# Mutations in a minibinder against a clostridial DUF2383 protein

The target is a DUF2383 domain-containing protein from Clostridium: MMHMSIQAPPKEIVIELNRVLKGTQMGLEAFENLQKKAKDNSLKQIFLQVQATYLMHSNILKERINQLGGVPKEQVGLIGTLSQIYENIKNLTVDSDEQVLNEAYKACKTGFTMGDRFIEDNDNLDSTSREIIEKIIQDNKDLAQIFLNKISQSKF

The starting binder has 88 residues: MDDDPVELLYEIAVETDDDDDDDDVLEEIKSRVSEKDYKFFFQLYKIQKEYKDLQKKNSGSSNKEESEKKFLKLMKKMVEVYEKYKSK

Computed backbone of the complex, before any changes:
């Protein structure tokens, strides 16, 4: 008979949290590159909020991984490096705050879309780890809305 | 212009254990993506390796002007690879 409420063992949770941590580090790099292109002061302030949020996510994830007896993996690897190269090349053509806003919105959407999918794929997380992932998802949704509101203001 | 592969790269990165050497990771990418996309990523990988090798050699080099020309050539090559990929 199935034990549908049995939590995953800590080693499995650590592996999954390190995957989220990798995504967080890739996001940090993506937003750092976009903010260099931002011209408007209010947009620069939004990017400071994004940086603070993603650094908090990284720290919370590292802390939780340590609590579970794991080791945080801070490197993004080959795939992360290729993603960064692609973003840098694409961003050579980013020249306006409208373009910066659109790319930042897409990055936040990637963050909460992948987080939602992570929760769907890992329905046996312990409550502490699940709350961390749910916070990361919600923070990305909130940031996405901030960028979307800014996009709407610039069209008027 | 149309498709932005960054979400695909993040998806593969999240799903892949890539603490192995480059060849094992590249084989995983090859198995997960179209031949067109793999050729693009592999071209970027080769250029990135050349860039890193040039950085290592230049850390003790006195010929800075020649090194900067080589770096600019590599950056131009990356842009050309990207433009060709997007134009297909």
């Amino acid at each position: 008979m199935m034990h549908m409420s049995i939590q995953a063992p800590p080693k499995e949770i650590v592996i999954e949290l390190n995957r989220v941590l990798k995504g967080t580090q890739m996001g940090l790099e993506a937003f750092e590159n976009l903010q260099k292109k931002a011209k408007d002061n209010s947009l620069k302030q939004i990017f400071l909020q994004v940086q603070a949020t993603y650094l908090m996510h990284s720290n919370i994830l590292k802390e939780r991984i340590n609590q579970l007896g794991g080791v945080p993996k801070e490197q993004v690897g080959l795939i992360g490096t290729l993603s960064q190269i692609y973003e840098n090349i694409k961003n050579l053509t980013v020249d306006s705050d409208e373009q910066v806003l659109n790319e930042a919105y897409k990055a936040c959407k990637t963050g909460f879309t992948m987080g939602d999918r992570f929760i769907e794929d890992n329905d046996n997380l312990d409550s502490t780890s699940r709350e961390i992932i749910e916070k990361i998802i919600q923070d990305n949704k909130d940031l996405a809305q901030i960028f979307l509101n800014k996009i709407s203001q610039s069209k008027f | 212009m149309d498709d932005d592969p960054v979400e695909l790269l993040y998806e593969i990165a999240v799903e892949t254990d890539d603490d192995d050497d480059d060849d094992d990771v590249l084989e995983e990418i090859k198995s997960r993506v179209s031949e067109k996309d793999y050729k693009f990523f592999f071209q970027l990988y080769k250029i990135q390796k050349e860039y890193k090798d040039l950085q290592k050699k230049n850390s003790g080099s006195s010929n800075k002007e020649e090194s900067e020309k080589k770096f600019l050539k590599l950056m131009k090559k990356m842009v050309e690879v990207y433009e060709k990929y997007k134009s297909k």

The site is mostly helical. One target stretch presents Leu78, Ile79, Leu82, Ile85 and Tyr86 alongside charged Glu87 and Lys90. Other parts contribute Arg19, Lys22, Met26, Thr110, Met114 and Arg117, with a loop from Gln75 to Gly77.

All structures and outcomes here are computed predictions that no experiment has checked. Each variant mutates the template, meaning the best binder so far. The first template is the starting design, which the model cannot place on the target with confidence.

## Proline 5 to leucine, tyrosine 10 to arginine, aspartate 17 to serine and aspartate 18 to alanine

Is this variant predicted to improve on the template? Yes, and it takes over as template.

A defined pose emerges. In the binder's first helix, Leu5 rests against the target's Tyr86, while Arg10 lies on target Met26 and forms a salt bridge with Glu87. In the following loop, Ser17 grazes target Lys22 and Gly77, and Ala18 brushes Gln75 through Gly77. The mutations arrive together, so this comparison credits none individually.

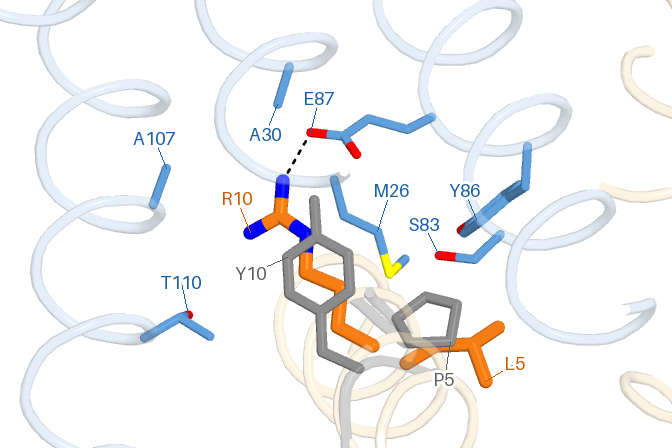
Tyrosine 10 to arginine and proline 5 to leucine near target Met26, Tyr86 and Glu87, with old side chains gray, new ones orange and target residues blue. Throughout, dashed lines are the polar contacts of just the one model drawn; the text goes by what most predictions agree on, which may be fewer bonds.

## Arginine 10 to tyrosine

Is it true that restoring tyrosine would leave binding unaffected? No, predicted binding drops sharply.

This reversal alone leaves no reliable pose. Arginine's flexible chain lies along target Met26 while its charged tip pairs with Glu87, and a rigid, neutral ring probably cannot fill that role.

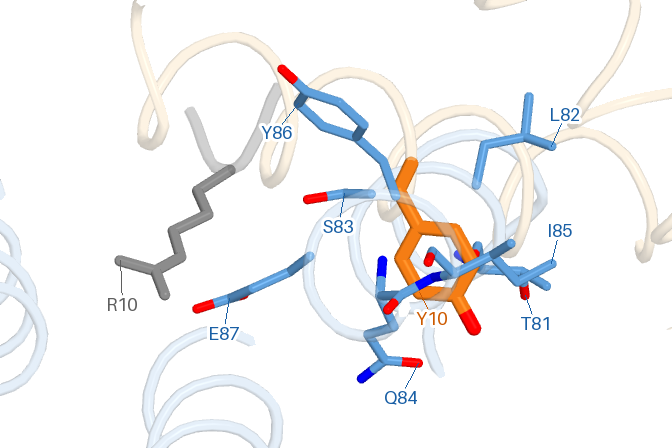
Arginine 10 to tyrosine, overlaid on the template's pose near target Ser83, Tyr86 and Glu87.

## Glutamate 11 to isoleucine, threonine 16 to serine, serine 17 to isoleucine and aspartate 22 to lysine

Which word fits this variant's predicted binding, stronger or weaker? Weaker, by a wide margin.

In the template, Glu11 pairs with target Arg117, Thr16 makes a backbone hydrogen bond to Lys22, Ser17 skims the surface, and Asp22 in the second helix meets target Leu78. The variant has no dependable placement. Losing the salt bridge may contribute, but the causes cannot be separated.

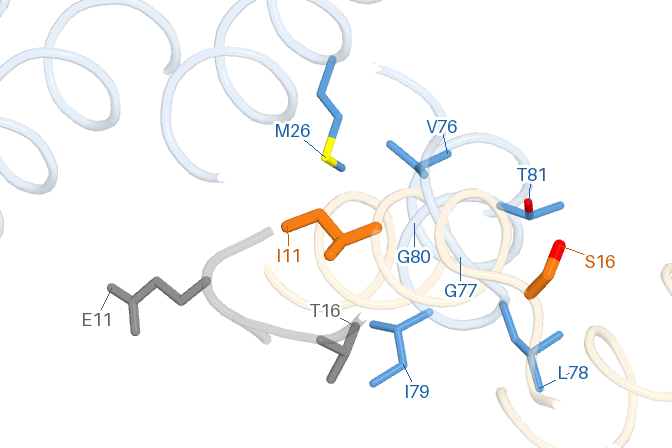
Glutamate 11 to isoleucine and threonine 16 to serine, overlaid on the template's pose near target Met26, Leu78 and Ile79.

## Leucine 5 to phenylalanine, leucine 9 to valine, valine 14 to histidine and valine 25 to alanine

Is this variant expected to keep, gain or lose binding? It is likely to lose a great deal.

All the replaced residues touch the target: Leu5 at Tyr86, Leu9 at Ser83, Val14 at Lys22 and Met114, and Val25 at Leu78 and Ile79. Enlarging some while shrinking others plausibly spoils the fit, and the model no longer settles on a pose.

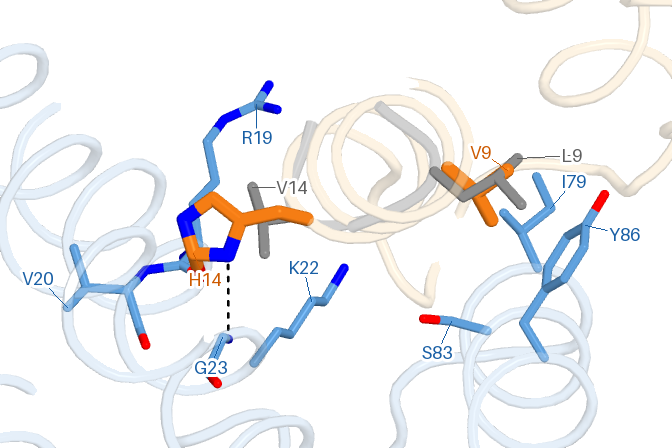
Valine 14 to histidine and leucine 9 to valine near target Arg19, Lys22, Ser83 and Tyr86.

## Arginine 10 to lysine, valine 14 to alanine, lysine 52 to glutamate and aspartate 53 to glutamate

Does this variant count as a predicted gain, a loss or neutral? Neutral, so the template stays.

Lys10 keeps the contact with target Met26 and adds Met114, but lacks the bridge to Glu87. Ala14 meets target Arg19 in place of Lys22 and Met114, while binder positions 52 and 53 have no lasting contact either way. Binder Glu7 gains target Thr110 and Met114, and binder Tyr45 loses Leu82. In this combination, the Glu87 salt bridge appears dispensable.

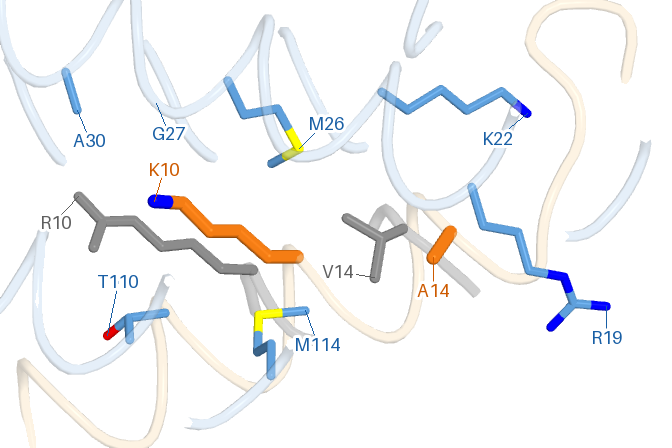
Arginine 10 to lysine and valine 14 to alanine near target Arg19, Met26 and Met114.

## Alanine 18 to isoleucine

Is the isoleucine variant a predicted improvement over the template? No, it is a long step backward.

Ala18 only brushes the target's Gln75, Val76 and Gly77, yet replacing it leaves the pose uncertain. A bulky, branched side chain may crowd the meeting of the two loops or restrict the binder's backbone.

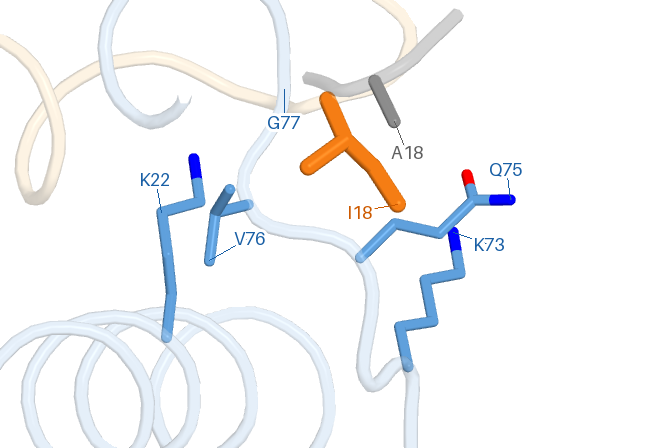
Alanine 18 to isoleucine beside target Gln75, Val76 and Gly77.

## Glutamate 7 to leucine

Would leucine here leave binding unchanged? No, binding is predicted to rise, and this variant becomes the template.

Glu7, in the first helix, hardly reaches target Thr110. Leucine settles against Thr113 and Met114, and binder Leu26 gains contact with target Leu78. A nonpolar side chain probably suits the methionine surface better than a carboxylate, which is costly to shield from water.

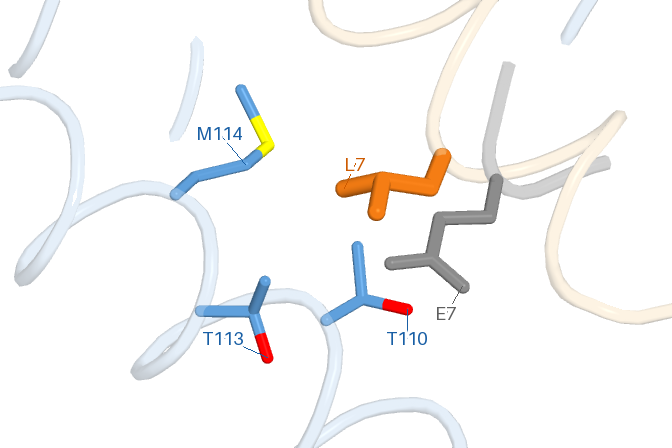
Glutamate 7 to leucine near target Thr110, Thr113 and Met114.

## Alanine 13 to glycine

Is modelled binding stronger or weaker with glycine? Much weaker.

Ala13 nestles against the target's Met26 and Ile79, and without its methyl group no trustworthy pose remains. Glycine likely costs both that packing and some stability in the first helix.

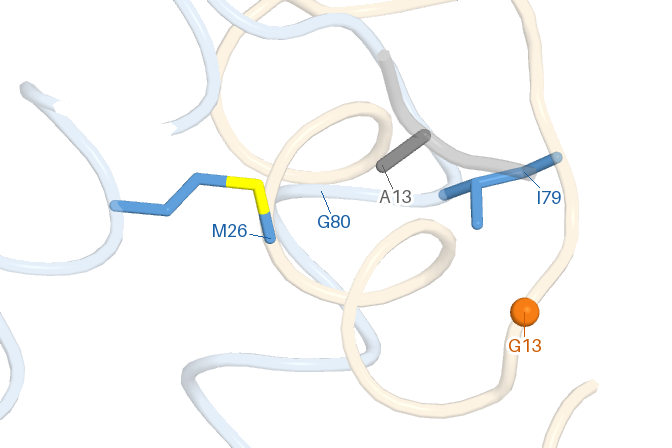
Alanine 13 to glycine, overlaid on the template's pose near target Met26, Ile79 and Gly80.

## Glutamine 48 to isoleucine

Should the isoleucine variant be expected to keep, gain or lose binding? It is likely to keep it, and the template stands.

This third-helix position trades target Thr81 for Leu82 while retaining Ile85. Binder Tyr45 meanwhile loses Leu82, so the added nonpolar contact may merely replace an existing one.

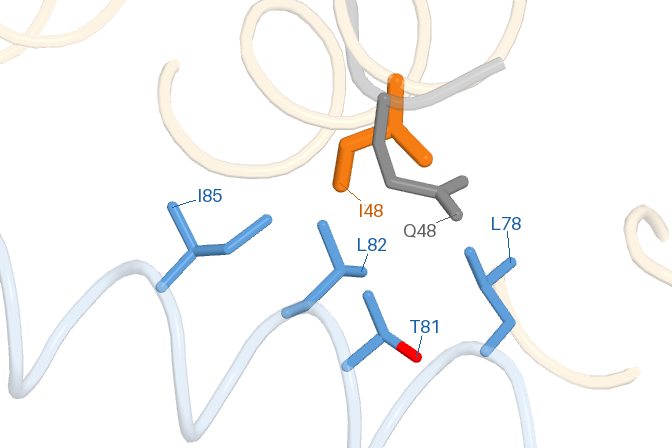
Glutamine 48 to isoleucine near target Thr81, Leu82 and Ile85.

## Arginine 10 to tyrosine, isoleucine 12 to leucine, tyrosine 51 to asparagine and lysine 77 to arginine

Is the predicted effect a gain, a loss or neutral? A large loss.

In the template, Arg10 touches target Met26, Thr110 and Met114 and pairs with Glu87, while Ile12 meets Ile79. Binder positions 51 and 77 make no persistent contact. The variant cannot be placed reliably. Tyrosine 10 has already had that effect alone, making it the main suspect and leaving the other mutations unjudged.

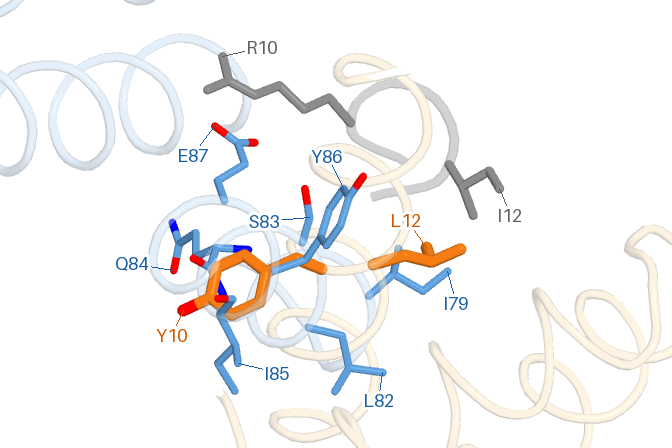
Arginine 10 to tyrosine and isoleucine 12 to leucine, overlaid on the template's pose near target Ile79, Ser83 and Glu87.

## Valine 14 to isoleucine

Does the isoleucine variant improve on the template's predicted binding? No, it is a step backward.

Val14, late in the first helix, touches target Arg19, Lys22 and Met114, but isoleucine keeps only Lys22. Binder Arg10 also loses target Thr110, and Glu11 loses Met114. The extra carbon may nudge the helix away from the surface.

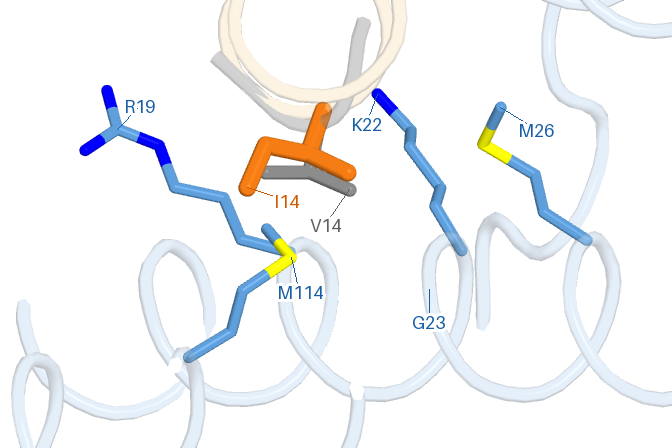
Valine 14 to isoleucine near target Arg19, Lys22 and Met114.

## Aspartate 3 to glutamate

Is it true that glutamate would leave binding unaffected? Yes, the prediction is essentially unchanged, and the template is retained.

Both residues lie against the target's Lys106 from the start of the first helix. The charge is the same, and this peripheral spot seems indifferent to the added length.

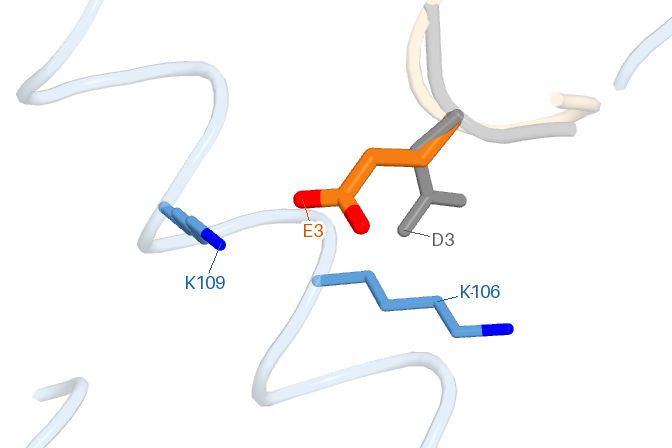
Aspartate 3 to glutamate near target Lys106 and Lys109.

## Valine 14 to tyrosine

Does tyrosine make predicted binding stronger or weaker? Far weaker.

The ring keeps target Arg19 and Met114 and reaches Phe118, but gives up Lys22. Binder Ala13 gains a backbone hydrogen bond to that lysine, while Arg10 loses target Thr110 and Met114. As with isoleucine, added bulk seems to disturb neighboring contacts, and new ones do not compensate.

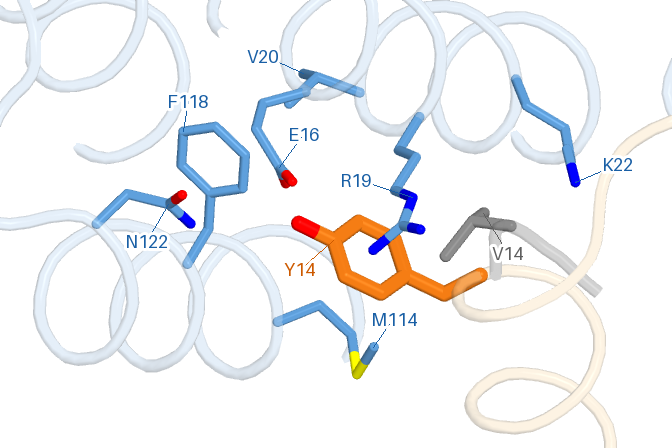
Valine 14 to tyrosine near target Arg19, Met114 and Phe118.

## Valine 25 to aspartate

Is the aspartate variant expected to keep, gain or lose binding? It is likely to gain, and it becomes the template.

Both side chains meet target Leu78 and Ile79 from the second helix, so local contacts do not explain the gain. Elsewhere, binder Asp19 forms a salt bridge with target Lys73, Val6 reaches Lys90, and Ala13 makes a backbone hydrogen bond to Lys22. Binder Arg10 loses target Met114, and Val14 loses Lys22. A small shift in the whole pose may be responsible.

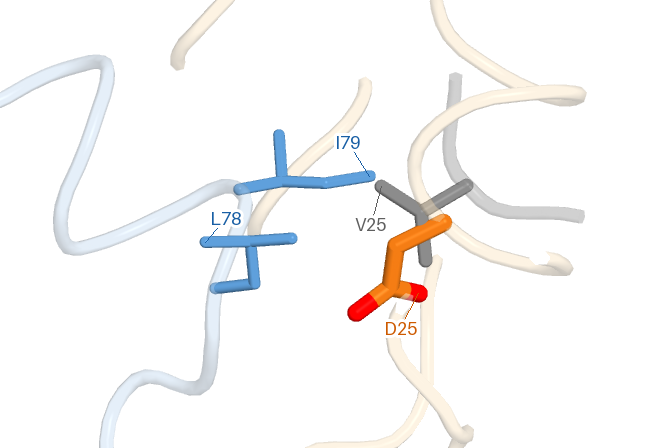
Valine 25 to aspartate beside target Leu78 and Ile79.

## Methionine 1 to glutamate, leucine 9 to valine, serine 17 to valine and aspartate 22 to threonine

How should the predicted change be labelled: gain, loss or neutral? Loss, and a heavy one.

Binder Met1 has no stable contact, but Leu9 lies against target Ile79 and Ser83, Ser17 grazes Lys22, and Asp22 meets Leu78. The variant lacks a convincing pose. Valine 9, shorter and less helix-friendly than leucine, again appears in a losing group, although it is never tested alone.

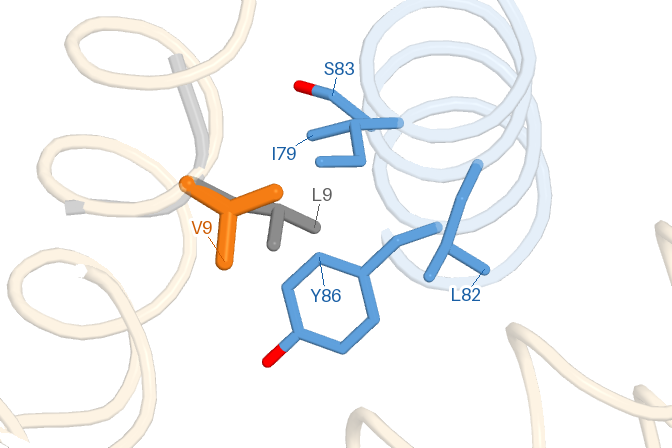
Leucine 9 to valine near target Ile79, Ser83 and Tyr86.

## Isoleucine 12 to leucine

Is the leucine variant predicted to outdo the template? Yes, and it replaces the template.

Leu12 keeps the contact with target Ile79. Binder Arg10 regains target Met114, while Leu9 loses Ile79. Leucine favors helices more than isoleucine does and may seat the first helix better. Its earlier appearance alongside tyrosine 10 shows how a group can mask a useful mutation.

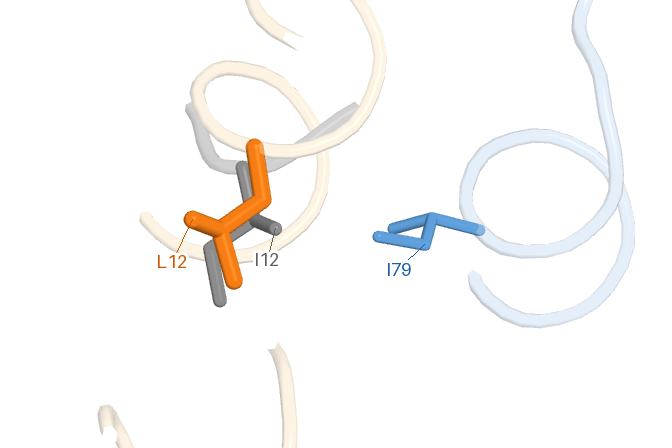
Isoleucine 12 to leucine beside target Ile79.

## Valine 6 to threonine

Would threonine leave binding as it is? No, binding is predicted to drop.

Val6, in the first helix, touches target Tyr86, Glu87 and Lys90. Threonine keeps Glu87 and hydrogen-bonds to Lys90, but loses Tyr86. The shapes are similar, so nonpolar contact with the ring probably matters more than the new bond.

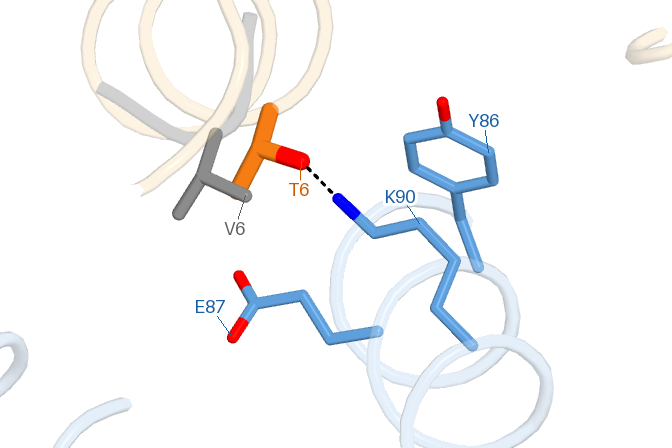
Valine 6 to threonine near target Tyr86, Glu87 and Lys90.

## Isoleucine 29 to leucine

Is the leucine variant's predicted binding stronger or weaker? Stronger, and the mutation is kept.

Ile29, in the second helix, rests on target Ile79, whereas leucine only skims Leu82. Binder Leu7 picks up target Thr113, but Val6 loses Lys90, Thr16 loses Ile79, and Ala13 loses its hydrogen bond to Lys22. These contacts do not account for the gain, which might reflect better packing within the binder.

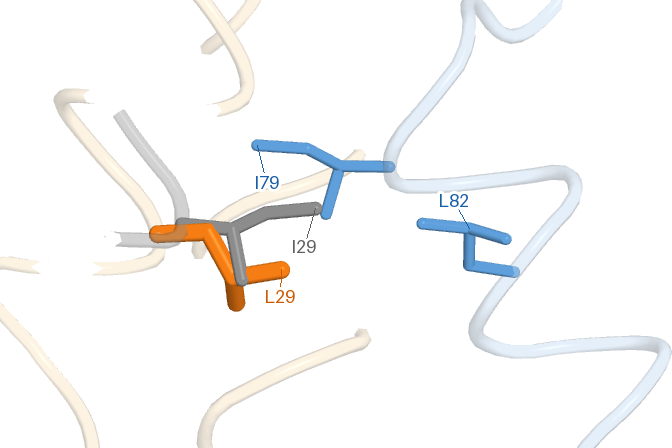
Isoleucine 29 to leucine near target Ile79 and Leu82.

## The resulting design

That variant is the best overall, with a confidently modelled interface and far better predicted binding than the start. It carries forward Leu5, Leu7, Arg10, Leu12, Ser17, Ala18, Asp25 and Leu29.

Its sequence is: MDDDLVLLLRELAVETSADDDDDDDLEELKSRVSEKDYKFFFQLYKIQKEYKDLQKKNSGSSNKEESEKKFLKLMKKMVEVYEKYKSK

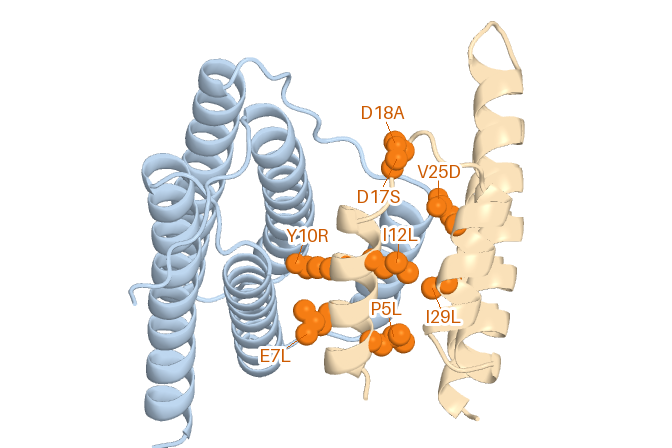
The whole final complex, with the target pale blue, the binder pale orange and side chains that differ from the start as orange spheres.

## What this target wants from a binder

The predictions favor a first helix with closely fitted nonpolar side chains. Binder Leu5, Val6 and Leu9 surround target Tyr86, Leu7 covers Thr113 and Met114, and Leu12 and Ala13 meet Ile79. Position 10 favors a long, flexible, positive side chain: arginine pairs with target Glu87, and lysine is tolerated in combination. Binder Glu11 supplies a salt bridge to target Arg117. Small residues suit binder position 14, near target Arg19, Lys22 and Met114, and position 18, beside Gln75.

In the second helix, Asp22, Asp25 and Leu26 border target Leu78, with aspartate favored over valine at 25 and leucine over isoleucine at 29. Binder Phe40, Phe41, Tyr45, Gln48, Met78 and Tyr82 extend a largely nonpolar face over the target from Leu78 to Lys90, though only position 48 among them is varied.

The predictions argue against tyrosine at binder position 10, glycine at 13, threonine at 6, anything larger than valine at 14, and isoleucine at 18.